The antibody Fv studied here covered a compact surface of small ribosomal subunit protein bS20 from Synechococcus: two helical stretches and the short loop between them, offering a mix of charged, polar and nonpolar side chains. Every structure and outcome below was computed, with a model's assessment of the predicted interface standing in for any laboratory measurement.

Target sequence: MANIKSAQKRIAVAERNRLRNRMYNAGVRTLVKKCLGACTAHGAHPDEAGRELVTTSVRAAFSRIDKAVKRGVLHRNAAAHQKSRLSRVVKQALEPAPPAPSAHG

Starting antibody: VH: QVQLVQSGAEVKKPGASVKVSCKAFGYDFESYPIHWVRQAPGQGLEWVGWIIPLDGKTKYAQKFQGRVTMTRDTSISTAYMELSRLRSDDTAVYYCARLTYDEGGTPRIVWGQGTMVTVSS VL: DIQMTQSPSSVSASVGDRVTIACRASQDISNYLNWYQQRPGKAPQLLIYAASNLASGVPSRFSGSGSGTDFTLTINSLQPEDFATYYCQQSYSSPYTFGGGTKLEIK

A model of the two together, with the target as the first chain:
């Protein structure tokens, strides 16, 4: 029979892990949202500052995803899928904008 | 409602420094670059630089390099531009600006109201 | 630095006229070209982005065209509120240089 102190320790560890997991998941979601927003903004209004924001944002998101994997919060396959998706969206956003159509086509 | 509110007018002597603030309302401050643009009386627009509030990275026009410092305080959603070693040709209205969107996703730029900096001996 | 040459420096026109303003970049800037309208005593307002796209709330009488080095802003059927100064600006690379401006005055 596990003694009461051992059971209380397991409860405390489980609660700490739930809070930590919630923190990492929220952080990942926030930085992914910021990165996607930066890509949309740059696509709509291309400029050097927007390219830099996209670059900074994707690095921050990847760093947070990697930390989540290292901490066991996110499976490495799920992380690879998220990074692949972000990479594709970033690549599209950083490509030169297509030429504008003629006003009278 | 996205707004940028700037600090008040300043009168400075040559050789002094000025620090202009730009407080942001109604959006996620970290998610967009802030640009600084100036306009001397009766003259055209001149880009000074930008700051990315997310990490504080900056880029300045070469003519201001070494005299301008752009910073931000994310806890109060405020960007700053400090210009040192002022001279009379720094007399201008200084604007902060950032990109925003209408509900349809179409871009618009929000400008601060401008800060007049007068440098006179 | 990329130089932006804007012409003419001023235009005198009447309500209902069509006006064309030119902007030339000293190097290829793709479509990284914005147009701004500035009324006296006011901050500039974004009019056209990415050479040809209307910014939020901009009437369809405004249009932009061009890519590379040569760009044009066209205002069809001028209205009283269109008398202002217009600036082009490249956003391809810092410094984000502006054209010298075109003042549009009522004849």
């Amino acid at each position: 029979m596990a003694n009461i102190k051992s059971a209380q320790k397991r409860i405390a560890v489980a609660e700490r892990n739930r809070l930590r997991n919630r923190m990492y998941n929220a952080g990942v979601r926030t930085l992914v949202k910021k990165c996607l927003g930066a890509c949309t903004a740059h696509g709509a209004h291309p400029d050097e500052a927007g390219r830099e924001l996209v670059t900074t944002s994707v690095r921050a998101a990847f760093s947070r995803i990697d930390k989540a994997v290292k901490r066991g919060v996110l499976h490495r396959n799920a992380a690879a899928h998220q990074k692949s998706r972000l990479s594709r969206v970033v690549k599209q956003a950083l490509e030169p904008a297509p030429p504008a159509p003629s006003a009278h086509g | 409602q996205v707004q940028l509110v700037q600090s008040g007018a300043e009168v400075k002597k040559p050789g002094a420094s000025v620090k202009v603030s730009c407080k942001a309302f109604g959006y996620d401050f970290e998610s967009y670059p802030i640009h600084w643009v100036r306009q001397a009386p009766g003259q055209g627009l001149e880009w000074v630089g930008w700051i990315i509030p997310l990490d504080g990275k900056t880029k300045y026009a070469q003519k201001f390099q070494g005299r301008v410092t752009m910073t931000r305080d994310t806890s109060i959603s405020t960007a700053y531009m400090e210009l040192s070693r002022l001279r009379s040709d720094d007399t201008a209205v200084y604007y902060c600006a950032r990109l925003t969107y209408d509900e349809g996703g179409t871009p618009r730029i929000v400008w601060g109201q401008g800060t007049m900096v007068t440098v006179s001996s | 630095d990329i130089q932006m040459t804007q012409s003419p420096s001023s235009v005198s026109a009447s309500v209902g006229d069509r006006v064309t303003i030119a902007c030339r970049a000293s190097q290829d800037i793709s479509n990284y070209l914005n147009w701004y309208q500035q009324r006296p005593g006011k901050a500039p307002q974004l009019l056209i982005y990415a050479a040809s796209n209307l910014a939020s709330g901009v009437p369809s009488r405004f249009s932009g065209s061009g890519s590379g080095t040569d760009f044009t802003l066209t205002i069809n059927s001028l209205q009283p509120e269109d008398f202002a100064t217009y600036y082009c600006q490249q956003s391809y690379s810092s410094p984000y240089t502006f054209g010298g401006g075109t003042k549009l005055e009522i004849k």

The prefixes H: and L: mark the antibody's heavy and light chains, each numbered sequentially, and residues without a prefix belong to the target. At the start, the heavy chain reached from Lys34 to Thr56, while the light chain gathered around the loop of His45, Pro46 and Asp47 and the neighboring Glu48. Each design was made from the parent sequence, meaning the best one so far, and compared with it.

## Design 1

H:p.Trp50Leu/L:p.Tyr96Arg replaced two aromatic residues. H:Trp50 had rested against Ala49 and Glu52, while L:Tyr96 had lain over Asp47 and Glu48 and hydrogen-bonded to the backbone of Glu48 and Ala49.

Predicted affinity fell sharply, and the antibody could not be placed reliably. Losing both rings probably removed central packing, although neither change was tested alone.

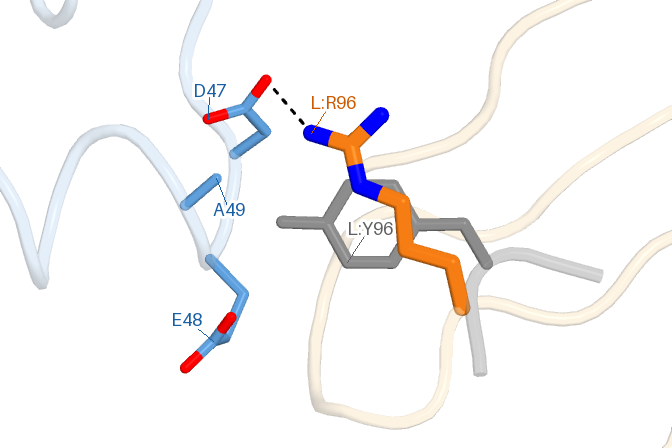
L:p.Tyr96Arg, with the old side chain in gray, the new one in orange and target residues Asp47, Glu48 and Ala49 in blue. The close-ups each come from a single predicted structure, whose polar contacts are dashed; only those that persist from model to model count as bonds in the text.

## Design 2

In H:p.Ser31Leu/H:p.Tyr32Ala/H:p.Lys59Phe, the old serine had only grazed Lys34 and Leu53, and the tyrosine Ala41 and Leu53. The lysine had formed a salt bridge with Glu48.

This design ranked lower and gave no trustworthy complex. Phenylalanine cannot pair with a carboxylate, making the salt bridge a plausible loss, but the CDR-H1 changes may also have mattered.

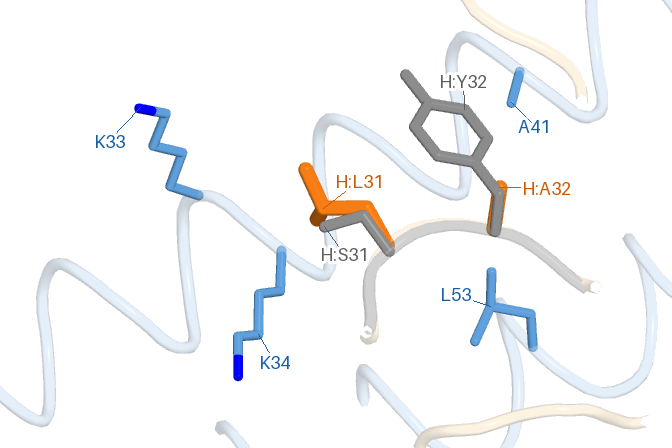
H:p.Ser31Leu/H:p.Tyr32Ala near target residues Lys34, Ala41 and Leu53.

## Design 3

L:p.Tyr32Lys exchanged a CDR-L1 ring that had leaned on Pro46 and Asp47 for a flexible, positive side chain.

Predicted affinity stayed about level, and the change was not kept. The lysine found no lasting partner and the antibody shifted. Backbone hydrogen bonds from CDR-L3 to Glu48 and Arg51 disappeared, perhaps offset by new contacts with Glu48 from H:Lys59 and L:Tyr96.

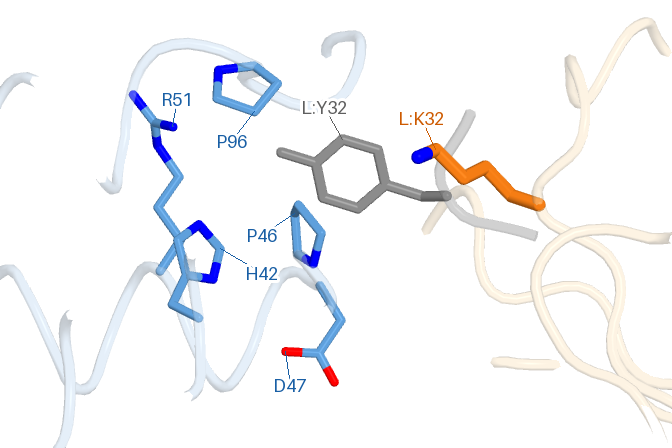
L:p.Tyr32Lys with target residues Pro46, Asp47 and Arg51.

## Design 4

H:p.Tyr32Ile/H:p.Leu99His/L:p.Asn31Tyr altered three loops. H:Leu99 had packed against His45, whereas H:Tyr32 had merely brushed Ala41 and Leu53, and L:Asn31 Ala97.

The modelled interaction got weaker, and the binding arrangement was uncertain. Disturbed packing beside His45 was one possible cause, but it could not be separated from the other changes.

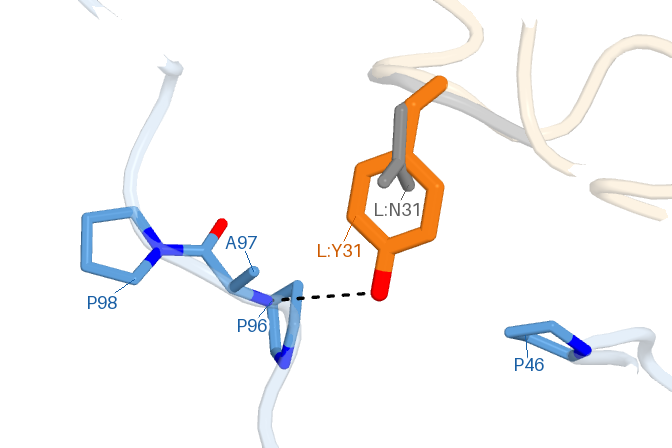
L:p.Asn31Tyr with target residues Pro46, Pro96, Ala97 and Pro98.

## Design 5

L:p.Ser52Asp added a negative charge in CDR-L2, where the serine had made no consistent contact with the target.

The ranking hardly moved, so the parent sequence stood. The aspartate likewise stayed unpaired, which probably explained why it was tolerated, although a hydrogen bond from the L:Tyr92 backbone to Arg51 was lost.

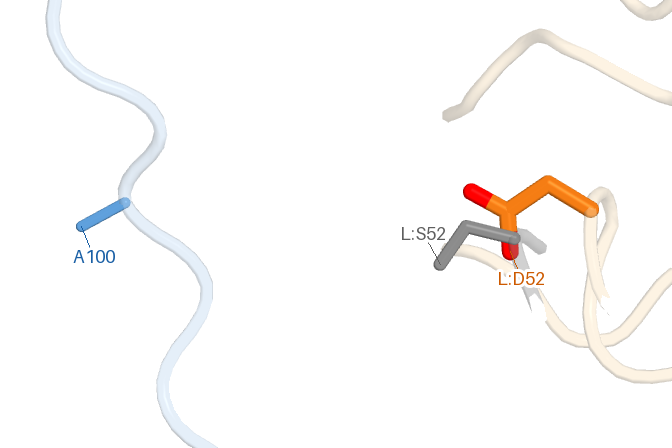
L:p.Ser52Asp and target residue Ala100.

## Design 6

H:p.Asp28Gln/L:p.Ser52Trp neutralized a CDR-H1 aspartate that had formed a salt bridge with Lys34, and put a bulky ring in place of the unengaged serine.

Predicted affinity decreased. With no dependable structure to inspect, either the lost charge pair or the added bulk could have been responsible.

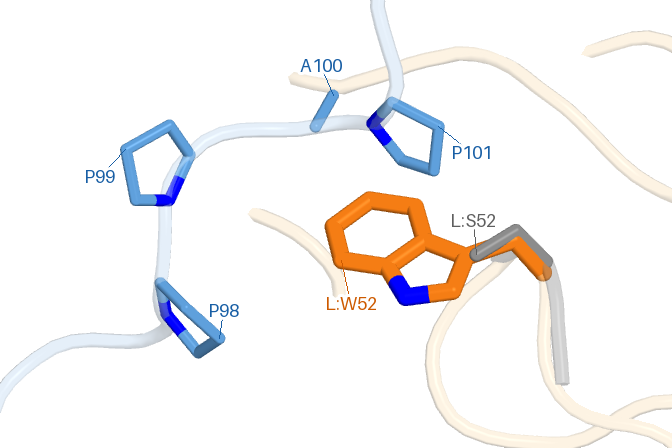
L:p.Ser52Trp beside the target stretch from Pro98 to Pro101.

## Design 7

H:p.Leu99Glu introduced an acid in CDR-H3, where leucine had made nonpolar contact with His45.

Predicted affinity rose, and this design became the parent sequence. The glutamate kept the packing and added a hydrogen bond to His45, as did L:Asn34. Hydrogen bonds from H:Tyr101 to the Ala41 backbone and between the L:Ser91 and Glu48 backbones were lost. Because a histidine ring can both donate and accept hydrogen bonds, the more polar surroundings probably suited it.

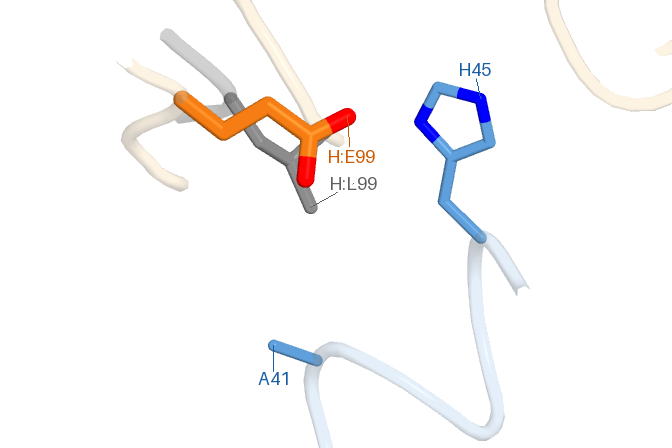
H:p.Leu99Glu with target residues Ala41 and His45.

## Design 8

H:p.Tyr32His/H:p.Glu99Leu/L:p.Ser91Gly removed the glutamate bonded to His45. It also replaced a tyrosine that had skimmed Leu53 and a serine loosely touching His45 through Glu48.

The modelled interaction was about as strong as before, and the parent sequence kept its glutamate. Leucine again lay against His45, which lost its hydrogen bonds to that position and to L:Asn34. However, L:Gly91 bonded backbone to backbone with Glu48, and L:Tyr96 gained a hydrogen bond to Asp47, possibly making up the difference.

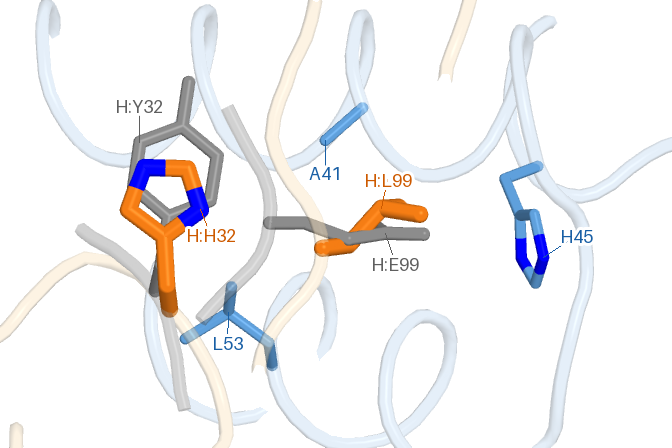
H:p.Glu99Leu/H:p.Tyr32His with target residues Ala41, His45 and Leu53.

## Design 9

H:p.Ile109Ala/L:p.Ser91Tyr shortened a CDR-H3 residue that had no stable target contact and enlarged the CDR-L3 serine that had lightly touched the target loop.

The pair ranked higher, and both changes were carried forward. L:Tyr91 packed against His45 and hydrogen-bonded to it. Elsewhere, L:Tyr96 gained a hydrogen bond to Asp47 while H:Trp50 lost one to Glu48. Closer engagement of His45 was a plausible reason, though the alanine could have helped indirectly.

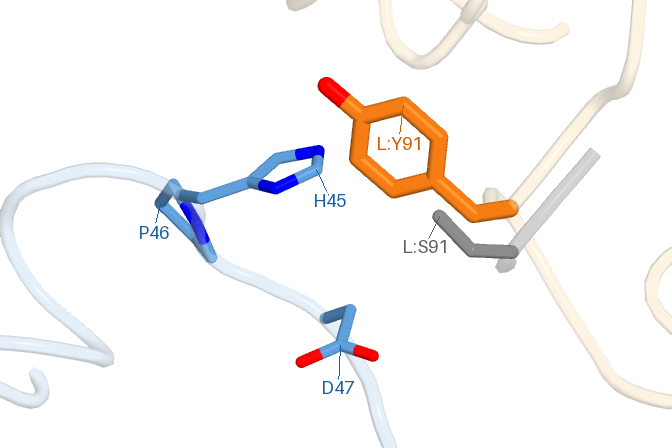
L:p.Ser91Tyr beside target residues His45, Pro46 and Asp47.

## Design 10

L:p.Asn34Leu replaced a CDR-L1 amide that, in the current parent sequence, had only faint contact with His45.

Predicted affinity dropped steeply, and no reliable complex emerged. The faint contact alone did not explain so large an effect. This asparagine had hydrogen-bonded to His45 in design 7, however, and may have supported a polar network that leucine could not join.

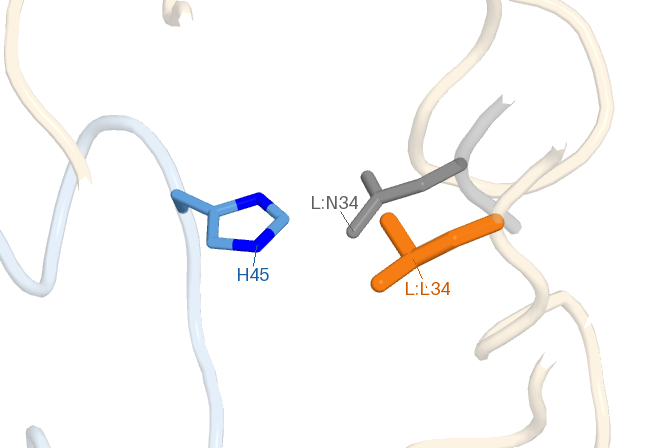
L:p.Asn34Leu and target residue His45.

## Design 11

L:p.Tyr32Lys/L:p.Ser52Asp/L:p.Tyr91Asp changed each light-chain CDR. In the parent sequence, L:Tyr32 had rested on Pro98, L:Ser52 had lacked a regular partner, and L:Tyr91 had packed against and hydrogen-bonded to His45.

The modelled interaction got stronger, and all three changes entered the parent sequence. L:Asp91 maintained a hydrogen bond to His45 and contacted Asp47, L:Lys32 hydrogen-bonded to the Pro46 backbone, and L:Asp52 just reached His104. The first two changes had made little difference individually in designs 3 and 5. That suggested a role for L:Asp91 or for the combination, but those designs had a different parent sequence.

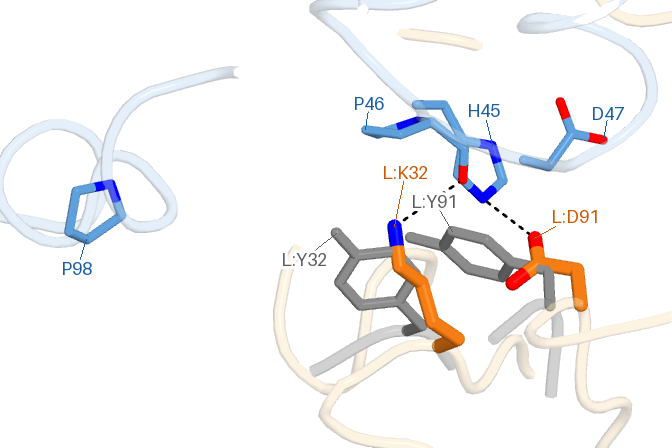
L:p.Tyr91Asp/L:p.Tyr32Lys with target residues His45, Pro46, Asp47 and Pro98.

## Design 12

H:p.Ile52Leu/L:p.Lys32Tyr swapped a CDR-H2 isoleucine, nestled among Ala49, Glu52 and Leu53, for its isomer. It also restored tyrosine where lysine had bonded to the Pro46 backbone.

This design ranked far lower. Leucine kept Glu52 and Leu53 but lost Ala49, tyrosine touched Pro46 without the hydrogen bond, and H:Lys57 no longer packed against Glu52. Both side-chain branching and the backbone bond may have mattered.

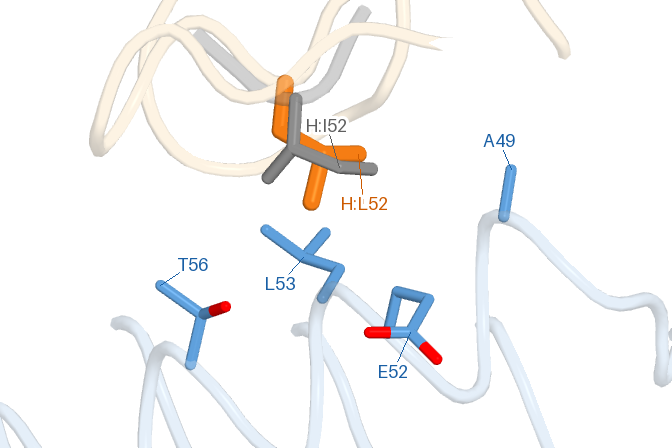
H:p.Ile52Leu with target residues Ala49, Glu52, Leu53 and Thr56.

## Design 13

H:p.Ser31Thr/L:p.Asp52Gly/L:p.Ser94Asp replaced two residues with glancing contacts, H:Ser31 near Lys34 and Leu53 and L:Asp52 near His104. The third, L:Ser94, had hydrogen-bonded to Glu48.

A large decrease in predicted affinity followed. The threonine and glycine remained peripheral, but L:Asp94 put a negative charge next to Glu48, which lost its salt bridge with H:Lys59. Repulsion was the likeliest explanation, although that change was never isolated.

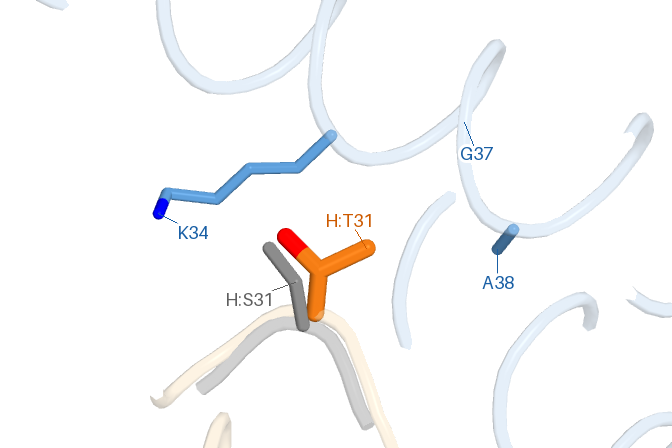
H:p.Ser31Thr near target residues Lys34, Gly37 and Ala38.

## Design 14

L:p.Asp52His/L:p.Tyr96Lys removed the aspartate grazing His104 and the tyrosine covering Asp47 and Glu48. That tyrosine had also hydrogen-bonded to Asp47 and to the backbone of Glu48 and Ala49.

The modelled interaction became much weaker. L:His52 made no persistent contact, and L:Lys96 formed a salt bridge with Asp47 but lacked the ring's packing and backbone bonds. L:Lys32 and L:Asn34 also lost their hydrogen bonds to the loop, though H:Tyr101 regained its bond to Ala41. The new charge pair apparently could not compensate.

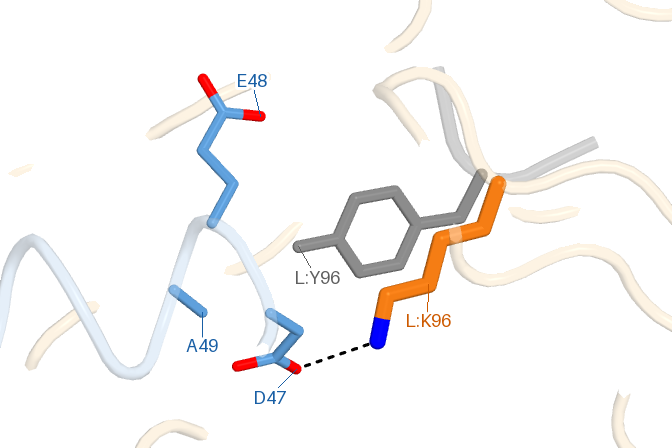
L:p.Tyr96Lys beside target residues Asp47, Glu48 and Ala49.

## Design 15

H:p.Asp28Tyr placed an aromatic ring where aspartate had formed a salt bridge with Lys34.

Predicted affinity fell. Tyrosine still lay against Lys34 but could not balance its charge, suggesting that the acid mattered more than contact alone. This also fitted design 6.

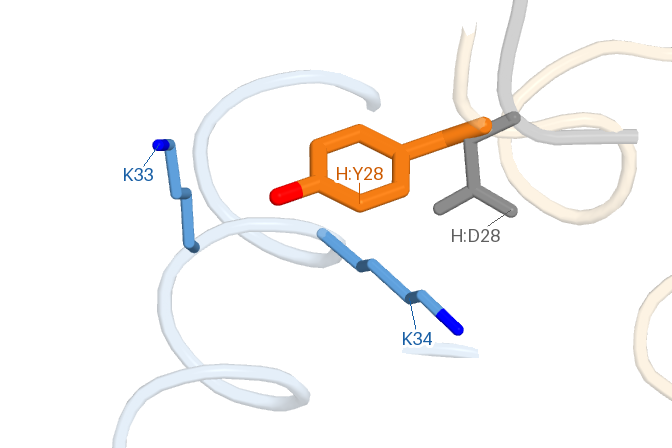
H:p.Asp28Tyr with target residues Lys33 and Lys34.

## The resulting antibody

Design 11 was the best overall and ranked far higher than the start. It carried H:p.Leu99Glu/H:p.Ile109Ala/L:p.Tyr32Lys/L:p.Ser52Asp/L:p.Ser91Asp, and its interface was predicted with confidence.

Final sequence: VH: QVQLVQSGAEVKKPGASVKVSCKAFGYDFESYPIHWVRQAPGQGLEWVGWIIPLDGKTKYAQKFQGRVTMTRDTSISTAYMELSRLRSDDTAVYYCARETYDEGGTPRAVWGQGTMVTVSS VL: DIQMTQSPSSVSASVGDRVTIACRASQDISNKLNWYQQRPGKAPQLLIYAADNLASGVPSRFSGSGSGTDFTLTINSLQPEDFATYYCQQDYSSPYTFGGGTKLEIK

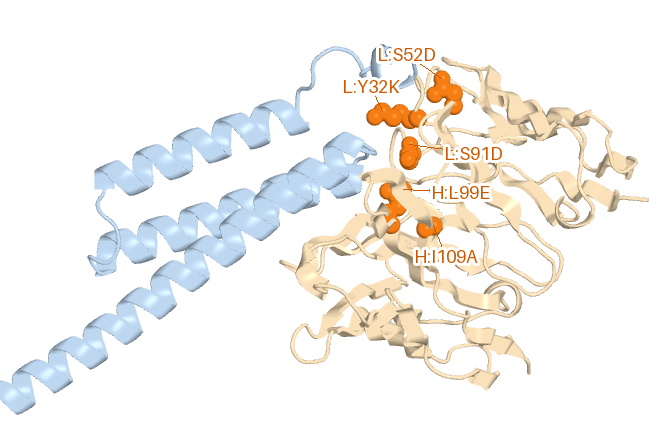
The whole final complex, with the target in pale blue, the antibody in pale orange and side chains that differ from the start as orange spheres.

The predictions favored hydrogen-bonding partners around the target loop: H:Glu99, L:Asn34 and L:Asp91 for His45 and, in that setting, L:Lys32 for the Pro46 backbone. They also favored retaining the aromatic H:Trp50 and L:Tyr96 and the branched H:Ile52 across Asp47 to Leu53, although these were only changed in combinations. Complementary charges completed the modelled interface, with H:Asp28 and H:Glu30 facing Lys34, H:Lys57 facing Glu52, and H:Lys59 sharing Glu48 with the small, neutral L:Ser94.

The predictions argued against leucine in place of L:Asn34 and against losing the charge of H:Asp28. With less certainty about the individual changes, they also disfavored an acid replacing L:Ser94 beside Glu48 and a basic residue replacing L:Tyr96, despite the acidic surface beneath that ring.